# Fitting a helical minibinder to a YwqK family antitoxin

The binder covers a surface built from β-strands and their connecting loops, where aromatic and aliphatic side chains lie among polar and charged ones. This surface belongs to the target, a toxin-antitoxin system YwqK family antitoxin from Cytophagales.

Target sequence: MRLKKHLLFSLGLFLSISVTAQAQAVKKDYYPDGKVKRTFDVITKNGKGAGLVTLFAKNGKINQMQVVNDQGIANGPFSAFYTQGANKLQMFGSFKNSKVDGRIVTFHQDTGNIEVVGFYRNGKKAGKWMLYDKNGKFVKSKIYN

Starting binder, 63 residues: MSENKKKFIKVLYEIKKIAQKKDDKELKEILKEFAEKNKFEIAMLEGFSSDEELEKLYKEVVK

Structure prediction before any mutation:
Amino acid sequence: MRLKKHLLFSLGLFLSISVTAQAQAVKKDYYPDGKVKRTFDVITKNGKGAGLVTLFAKNGKINQMQVVNDQGIANGPFSAFYTQGANKLQMFGSFKNSKVDGRIVTFHQDTGNIEVVGFYRNGKKAGKWMLYDKNGKFVKSKIYN
Amino acid sequence: MSENKKKFIKVLYEIKKIAQKKDDKELKEILKEFAEKNKFEIAMLEGFSSDEELEKLYKEVVK
Repeated sequence: MRLKKHLLFSLGLFLSISVTAQAQAVKKDYYPDGKVKRTFDVITKNGKGAGLVTLFAKNGKINQMQVVNDQGIANGPFSAFYTQGANKLQMFGSFKNSKVDGRIVTFHQDTGNIEVVGFYRNGKKAGKWMLYDKNGKFVKSKIYN
Repeated sequence: MSENKKKFIKVLYEIKKIAQKKDDKELKEILKEFAEKNKFEIAMLEGFSSDEELEKLYKEVVK
């Protein structure tokens, strides 16, 4: 006999664990037509509310994924995706207090090759920016203050 | 682990693989550093305490 039902009844102690797991549950928001617009997945094991926010386009494809801190502020890596075609990676970078900050890389939709490699400081372009064509060939660079 | 988390981690490995294929030494080092930085940030948010735990997760995700 499987012991699953008796284990569930003896899981009065399990209620404390369930309360903790409930605090870490995935949260979803929806478009007016009922399709998923946004999800929140807890990333940390300690249940502090830091997590992965996933934003969906109306066609159901993933639009963006952002790491948020325990205050719900975008802080850490993010990715953005082309929502047409094969839903390929469009951009990868980082947020610092909801501003794009640090290294950023973009990708051509057709080939998936690197398009731009750049850097942001305080939400503004900074440092060396490099441009590549769809075949992965270097085109040019520019330096921002 | 959710499918969204797996997809996010896979993005980091794709960037690392692209960096390994580049002939441009400067670009290769930029992309390598970028991938390692973001791998570490995700490990801290997942609560992993060691490189061993992170590497196990990474291998599981890229399968």

Two binder helices make most of the contact, and every edit refers to a binder position. All structures and effects on binding come from computation, not experiment.

## Variant 1

The p.Asn4Tyr, p.Glu26Ile, p.Asn38Trp variant is predicted to keep roughly the affinity of the starting design. Binder Tyr4 trades a hydrogen bond to target Thr39 for packing against Thr39, Phe56 and Ile62. Binder Ile26 gives up a salt bridge to target Lys128 and meets Met130, while binder Trp38 preserves the hydrogen bond to target Ser94. New packing may offset the lost polar contacts. The edits are not kept.

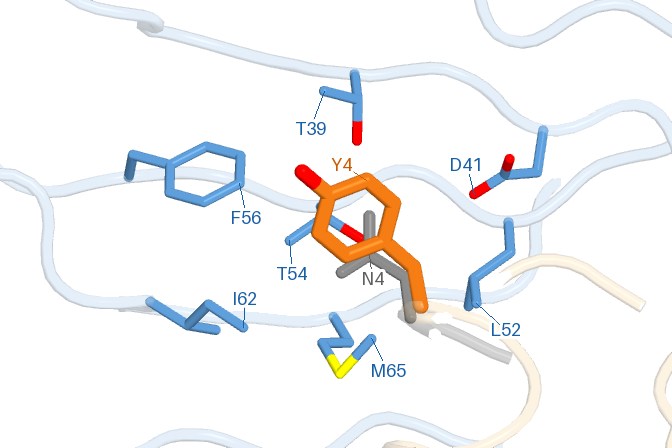
The p.Asn4Tyr edit, with the old side chain gray, the new one orange, and target residues including Thr39, Phe56 and Ile62 blue. Here and below, any dashes link polar atoms that lie close in one sampled model; a bond that most other predictions lack is treated as absent in the text.

## Variant 2

In the p.Leu12Phe, p.Leu27Tyr, p.Phe34Tyr variant, modelled binding is weaker than in the starting design. Binder Tyr34 hydrogen-bonds to the backbone of target Gly93 but loses the phenylalanine's packing against Arg103 and Val105, possibly a poor exchange. Binder Tyr27 swaps target Val117 for Ile114, and position 12 makes no lasting contact either way.

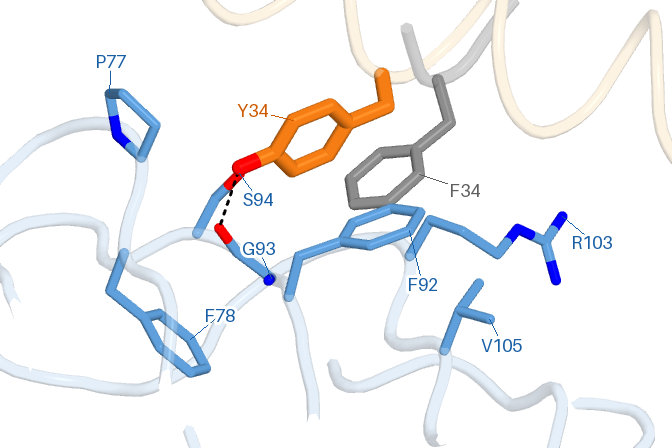
The p.Phe34Tyr edit beside target Phe92, Gly93, Arg103 and Val105.

## Variant 3

Under p.Ile15Asn, p.Ile30Phe and p.Glu46Lys, predicted binding is far worse, and the binder cannot be placed reliably. Originally, binder Ile15 rests on target Phe92 and binder Ile30 on target Arg103, while position 46 only grazes the surface. A polar amide may suit Phe92 poorly, and a rigid ring may crowd Arg103.

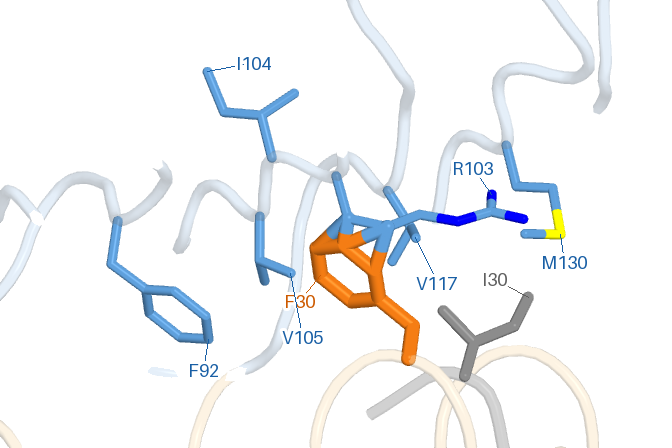
The p.Ile30Phe edit near target Arg103, Val105 and Val117.

## Variant 4

Computed binding by the p.Lys22His, p.Asp24Leu, p.Glu41Ala variant trails that of the starting design. Binder His22 settles against target Ile114, binder Leu24 stays marginal to target Tyr132, and binder Ala41 still meets target Pro77. These contacts do not explain the decline.

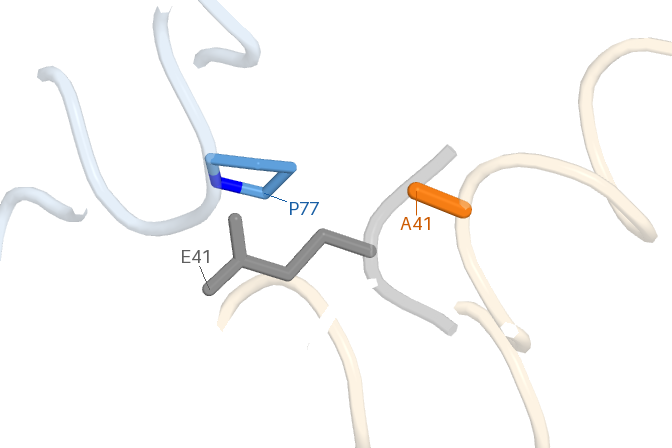
The p.Glu41Ala edit at target Pro77, with the old binder laid onto the new pose.

## Variant 5

Relative to the starting design, p.Ile30Glu, p.Glu41Pro and p.Ile42Leu make the predicted interaction much weaker. No dependable pose emerges. Proline lacks a backbone amide hydrogen and may distort the second helix where binder Glu41 meets target Pro77, although its effect is not isolated.

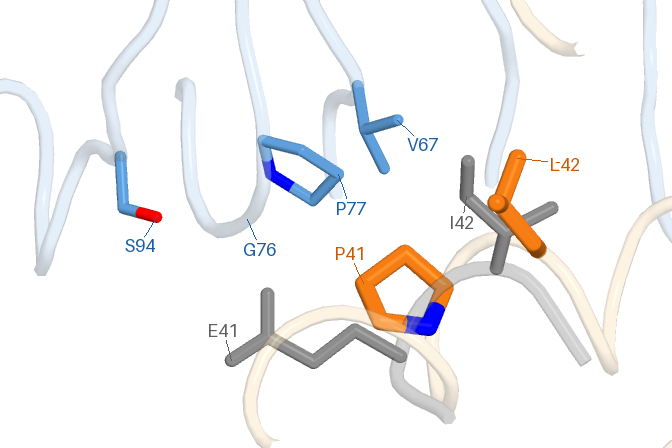
The p.Glu41Pro and p.Ile42Leu edits near target Val67, Gly76 and Pro77.

## Variant 6

The p.Ile30Tyr, p.Phe34Thr, p.Glu46Ile variant is expected to lose affinity, and its placement is uncertain. In the starting design, binder Phe34 covers target Phe92, Gly93, Arg103 and Val105. Threonine, small and partly polar, may cover this largely nonpolar patch poorly.

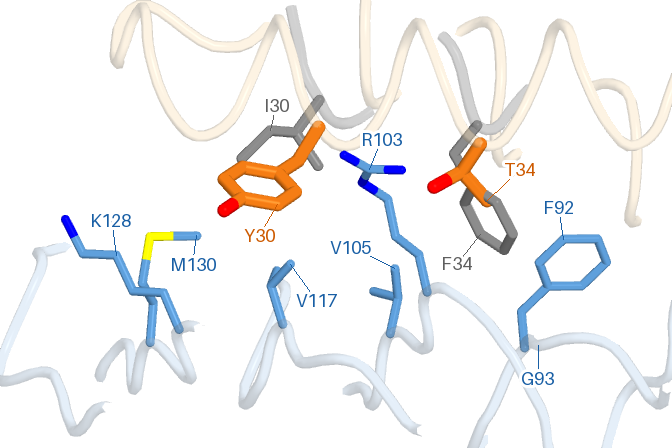
The p.Ile30Tyr and p.Phe34Thr edits with target Phe92, Arg103 and Val105.

## Variant 7

In the p.Glu26Tyr, p.Ile30Leu, p.Glu41Asp variant, predicted binding is about as strong as in the starting design, which is retained. Binder Leu30 packs against target Arg103 as isoleucine does, while the shorter Asp41 hardly reaches target Pro77. Position 26 again exchanges its salt bridge to target Lys128 for contact with Met130, suggesting that the bridge is replaceable.

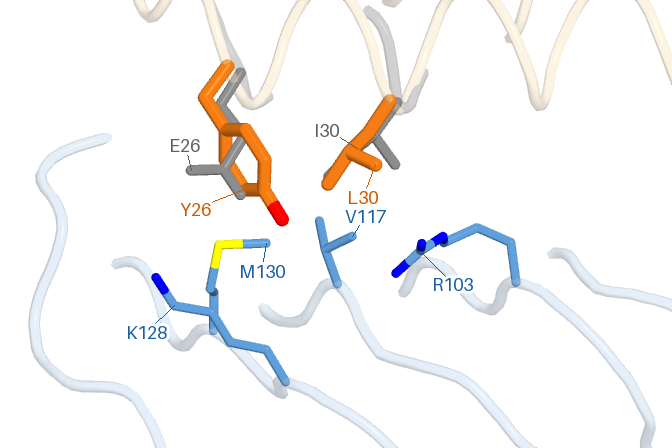
The p.Ile30Leu and p.Glu26Tyr edits beside target Arg103, Lys128 and Met130.

## Variant 8

Under p.Phe8Met, p.Ile30Arg and p.Leu45Met, modelled binding is much worse, with no trustworthy pose. The original binder Phe8 lies against target Leu52, Met65, Val67, Pro77 and Phe78, and flexible methionine may be a poor substitute for its flat ring. Binder Arg30 could also repel target Arg103.

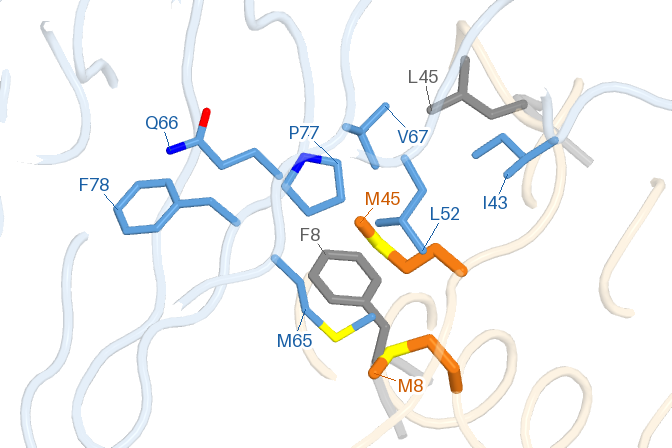
The p.Phe8Met and p.Leu45Met edits near target Ile43, Leu52, Met65 and Val67.

## Variant 9

Predicted binding by the p.Phe8Val, p.Ile18Glu, p.Glu41Ser variant falls far behind that of the starting design. Its contacts cannot be assigned with confidence. Valine may underfill the space occupied by binder Phe8, and glutamate puts a charge where binder Ile18 meets target Phe107 and Ile114.

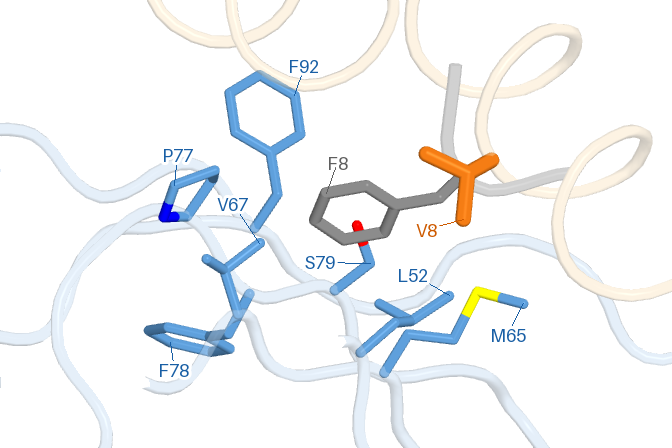
The p.Phe8Val edit among target Leu52, Met65 and Val67.

## Variant 10

Relative to the starting design, p.Ser2Gly, p.Phe8Leu and p.Lys37Glu make the computed interaction weaker, and leave the pose in doubt. Glycine removes the side chain at binder Ser2, a hydrogen-bond partner of target Asp41. Leucine keeps position 8 hydrophobic but may lack the breadth of the ring.

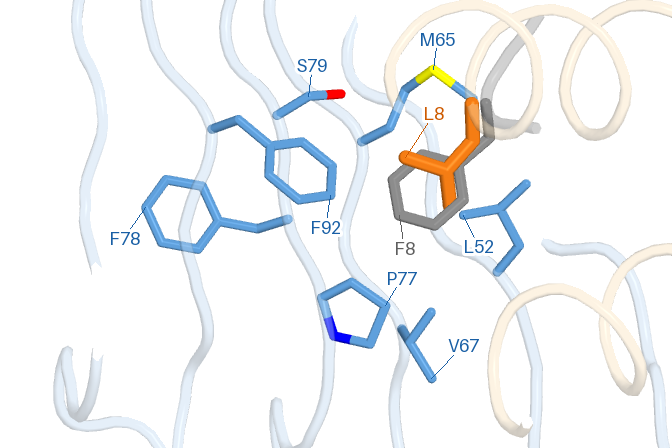
The p.Phe8Leu edit among target Leu52, Met65, Val67 and Phe78.

## Variant 11

The p.Asn4Asp, p.Leu27Tyr, p.Leu45Ala variant is predicted to lose a great deal of affinity, and has no reliable placement. Alanine probably cannot span target Ile43 and Val67 as binder Leu45 does. Binder Tyr27 also appears in the weaker variant 2, but other edits accompany it both times.

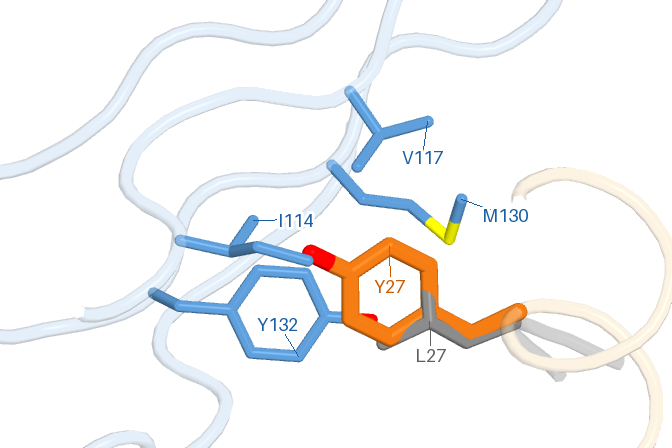
The p.Leu27Tyr edit near target Ile114, Val117 and Tyr132, with the variant laid onto the earlier design's pose.

## Variant 12

In the p.Asn4Ile, p.Lys7Glu, p.Leu27Asn variant, modelled binding is far weaker than in the starting design, and the arrangement of the complex is unresolved. The original binder Lys7 lies along target Ile62, Met65 and Phe81. Glutamate has a shorter hydrocarbon stem and may bring its charge too close to that nonpolar group.

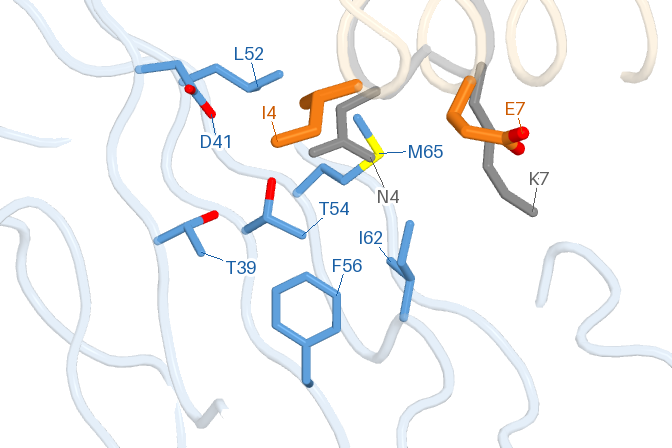
The p.Asn4Ile and p.Lys7Glu edits near target Thr39, Ile62 and Met65.

## Variant 13

Under p.Lys5Ile, p.Leu27Gln and p.Asn38Gln, predicted binding is far better. Binder Ile5 abandons the lysine's contacts with target Asp41, Val42 and Ile43 and merely brushes Leu52. Binder Gln27 packs against target Ile114, where leucine favors Val117 and Tyr132. Binder Gln38 keeps target Phe92 but releases Pro77 and Ser94.

Nearby, binder Lys37 takes over the hydrogen bond to target Ser94, binder Leu31 reaches target Phe107, and binder Phe34 reaches target Ile104, although the first helix sheds some packing. The second helix may be seated better, but no single edit can be credited. All three are carried forward in the new best design so far.

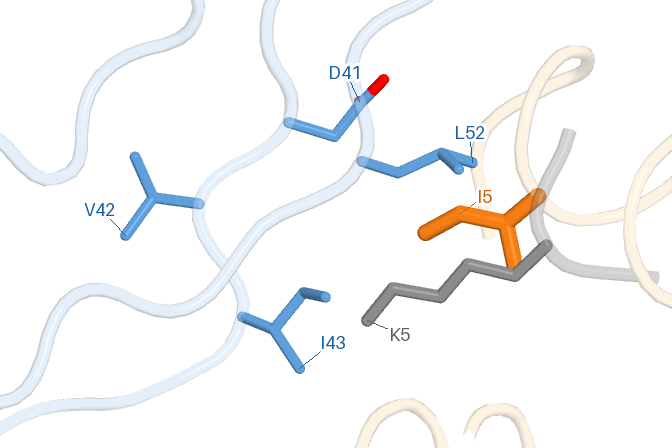
The p.Lys5Ile edit with target Asp41, Val42, Ile43 and Leu52.

## Variant 14

Computed binding by the p.Phe34Ile, p.Glu41Trp, p.Glu46Leu variant surpasses that of the best design so far. Binder Ile34 loses target Gly93 and Ile104 but holds Phe92, Arg103 and Val105. Binder Trp41 adds target Gly76 to the glutamate's contacts with Val67 and Pro77, and binder Leu46 newly engages target Ile43. Replacing two carboxylates with hydrophobic groups plausibly suits these nonpolar partners. The three edits are kept together, giving a new best design so far.

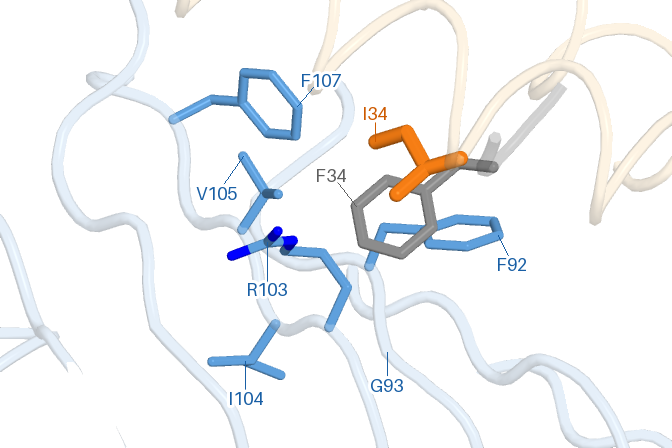
The p.Phe34Ile edit beside target Phe92, Arg103 and Val105.

## Variant 15

Relative to the best design so far, p.Lys7Leu, p.Lys22Ser and p.Gln27Leu make the predicted interaction much weaker. Binder Leu7 retains the lysine's packing but loses its hydrogen bond to the backbone of target Asn87. Binder Ser22 loses target Asn113, and binder Glu14 and Ile15 both part from target Leu89. Although binder Leu27 regains target Val117, added packing apparently cannot repay these losses along the target's loops.

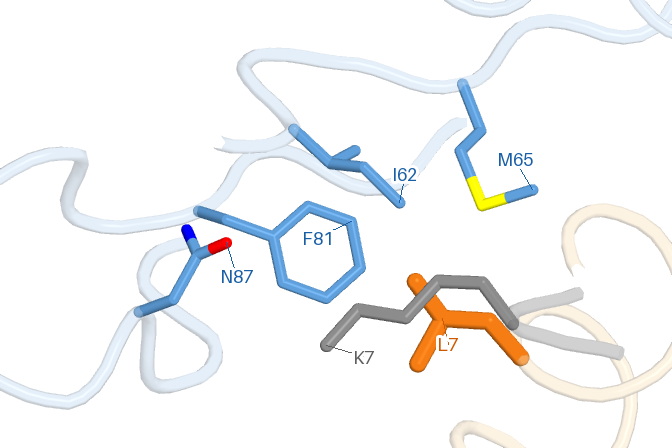
The p.Lys7Leu edit with target Ile62, Met65, Phe81 and Asn87.

## Variant 16

The p.Phe8Leu, p.Ile18Met, p.Glu33Tyr variant is expected to suffer a large loss of affinity. Binder Leu8 touches target Leu52 and Met65 but falls short of Val67. Binder Tyr33 stays against target Arg103 without the glutamate's salt bridge, while binder Met18 keeps target Phe107. Binder Glu14 again loses target Leu89, so several changes may share responsibility.

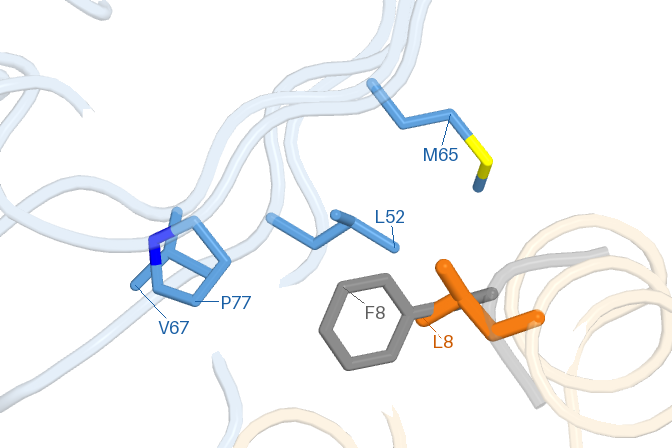
The p.Phe8Leu edit beside target Leu52, Met65, Val67 and Pro77.

## Variant 17

In the p.Lys22Arg, p.Glu26Ala, p.Leu46Glu variant, modelled binding is far weaker than in the best design so far. Binder Arg22 keeps the positive charge but not the hydrogen bond to target Asn113, suggesting that shape matters here. Binder Ala26 scarcely reaches target Met130, and binder Glu46 leaves target Ile43. The hydrogen bonds from binder Lys7 and Glu14 to the target backbone also disappear.

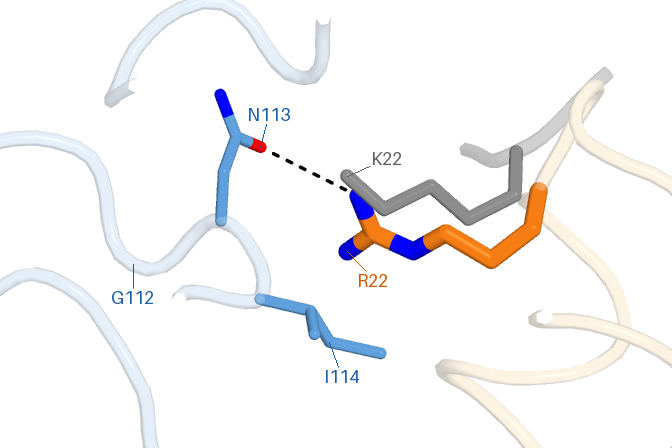
The p.Lys22Arg edit near target Gly112, Asn113 and Ile114.

## Variant 18

Under p.Val11Ile, p.Ile18Arg and p.Glu26Asp, predicted binding is essentially unaffected. Binder Ile11 keeps target Phe81 and Phe92 but loses Leu89, and binder Asp26 loses target Met130. Binder Arg18 still lies against target Phe107 and adds a hydrogen bond to the backbone of Gly112, which may compensate. The edits are not kept.

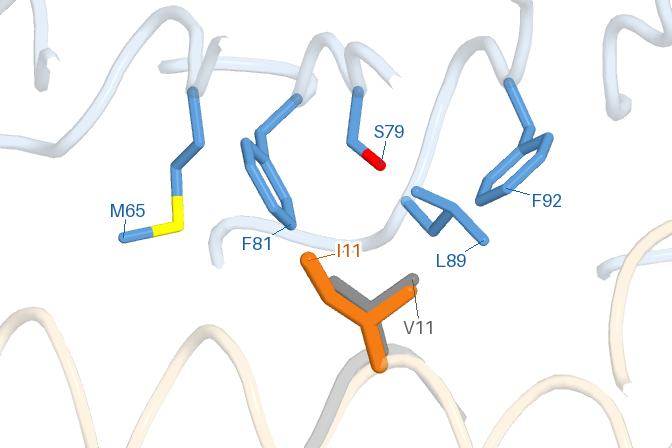
The p.Val11Ile edit among target Phe81, Leu89 and Phe92.

## What the target wants from a binder

The best design overall is variant 14, which carries p.Lys5Ile, p.Leu27Gln, p.Phe34Ile, p.Asn38Gln, p.Glu41Trp and p.Glu46Leu. Its interface is modelled with confidence, and its predicted binding is far better than that of the starting design.

Final sequence: MSENIKKFIKVLYEIKKIAQKKDDKEQKEILKEIAEKQKFWIAMLLGFSSDEELEKLYKEVVK

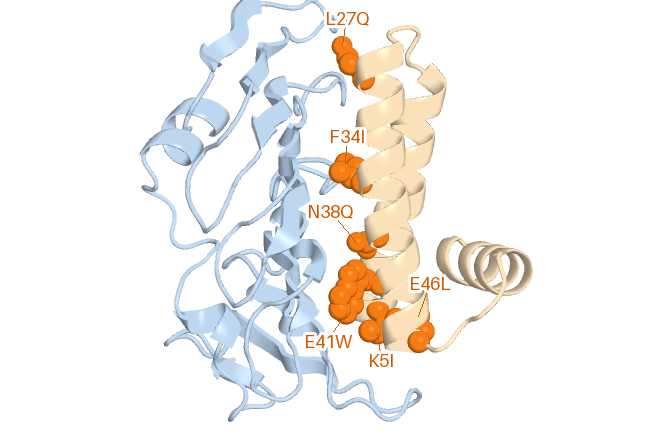
The whole final complex, with the target pale blue, the binder pale orange, and side chains that differ from the start as orange spheres.

The predictions favor a hydrophobic face spread over both helices, though every preference is inferred from edits made in groups. On the first helix, binder Phe8 covers target Leu52, Met65 and Val67, while aliphatic residues at 11 and 15 meet target Leu89 and Phe92. On the second, branched aliphatic residues at 30, 31 and 34 cover the region around target Arg103, Val105 and Phe107. Binder Trp41 lies over target Val67 and Pro77, and leucines at 45 and 46 meet target Ile43.

Around this face, the predictions favor long polar side chains. Binder Lys7, Glu14, Lys22 and Lys37 hydrogen-bond to target Asn87, Leu89, Asn113 and Ser94, respectively, and binder Glu33 pairs with target Arg103. Glutamines at 27 and 38 are favored in combination with binder Ile5. Positions 4, 18 and 26 tolerate some substitutions.

The predictions argue against replacing binder Phe8, Lys7 or Lys22, and against a charged or aromatic residue at 30, a hydroxyl-bearing residue at 34, or proline within the second helix. Extra packing appears to be a poor bargain when it costs hydrogen bonds to the target's loops.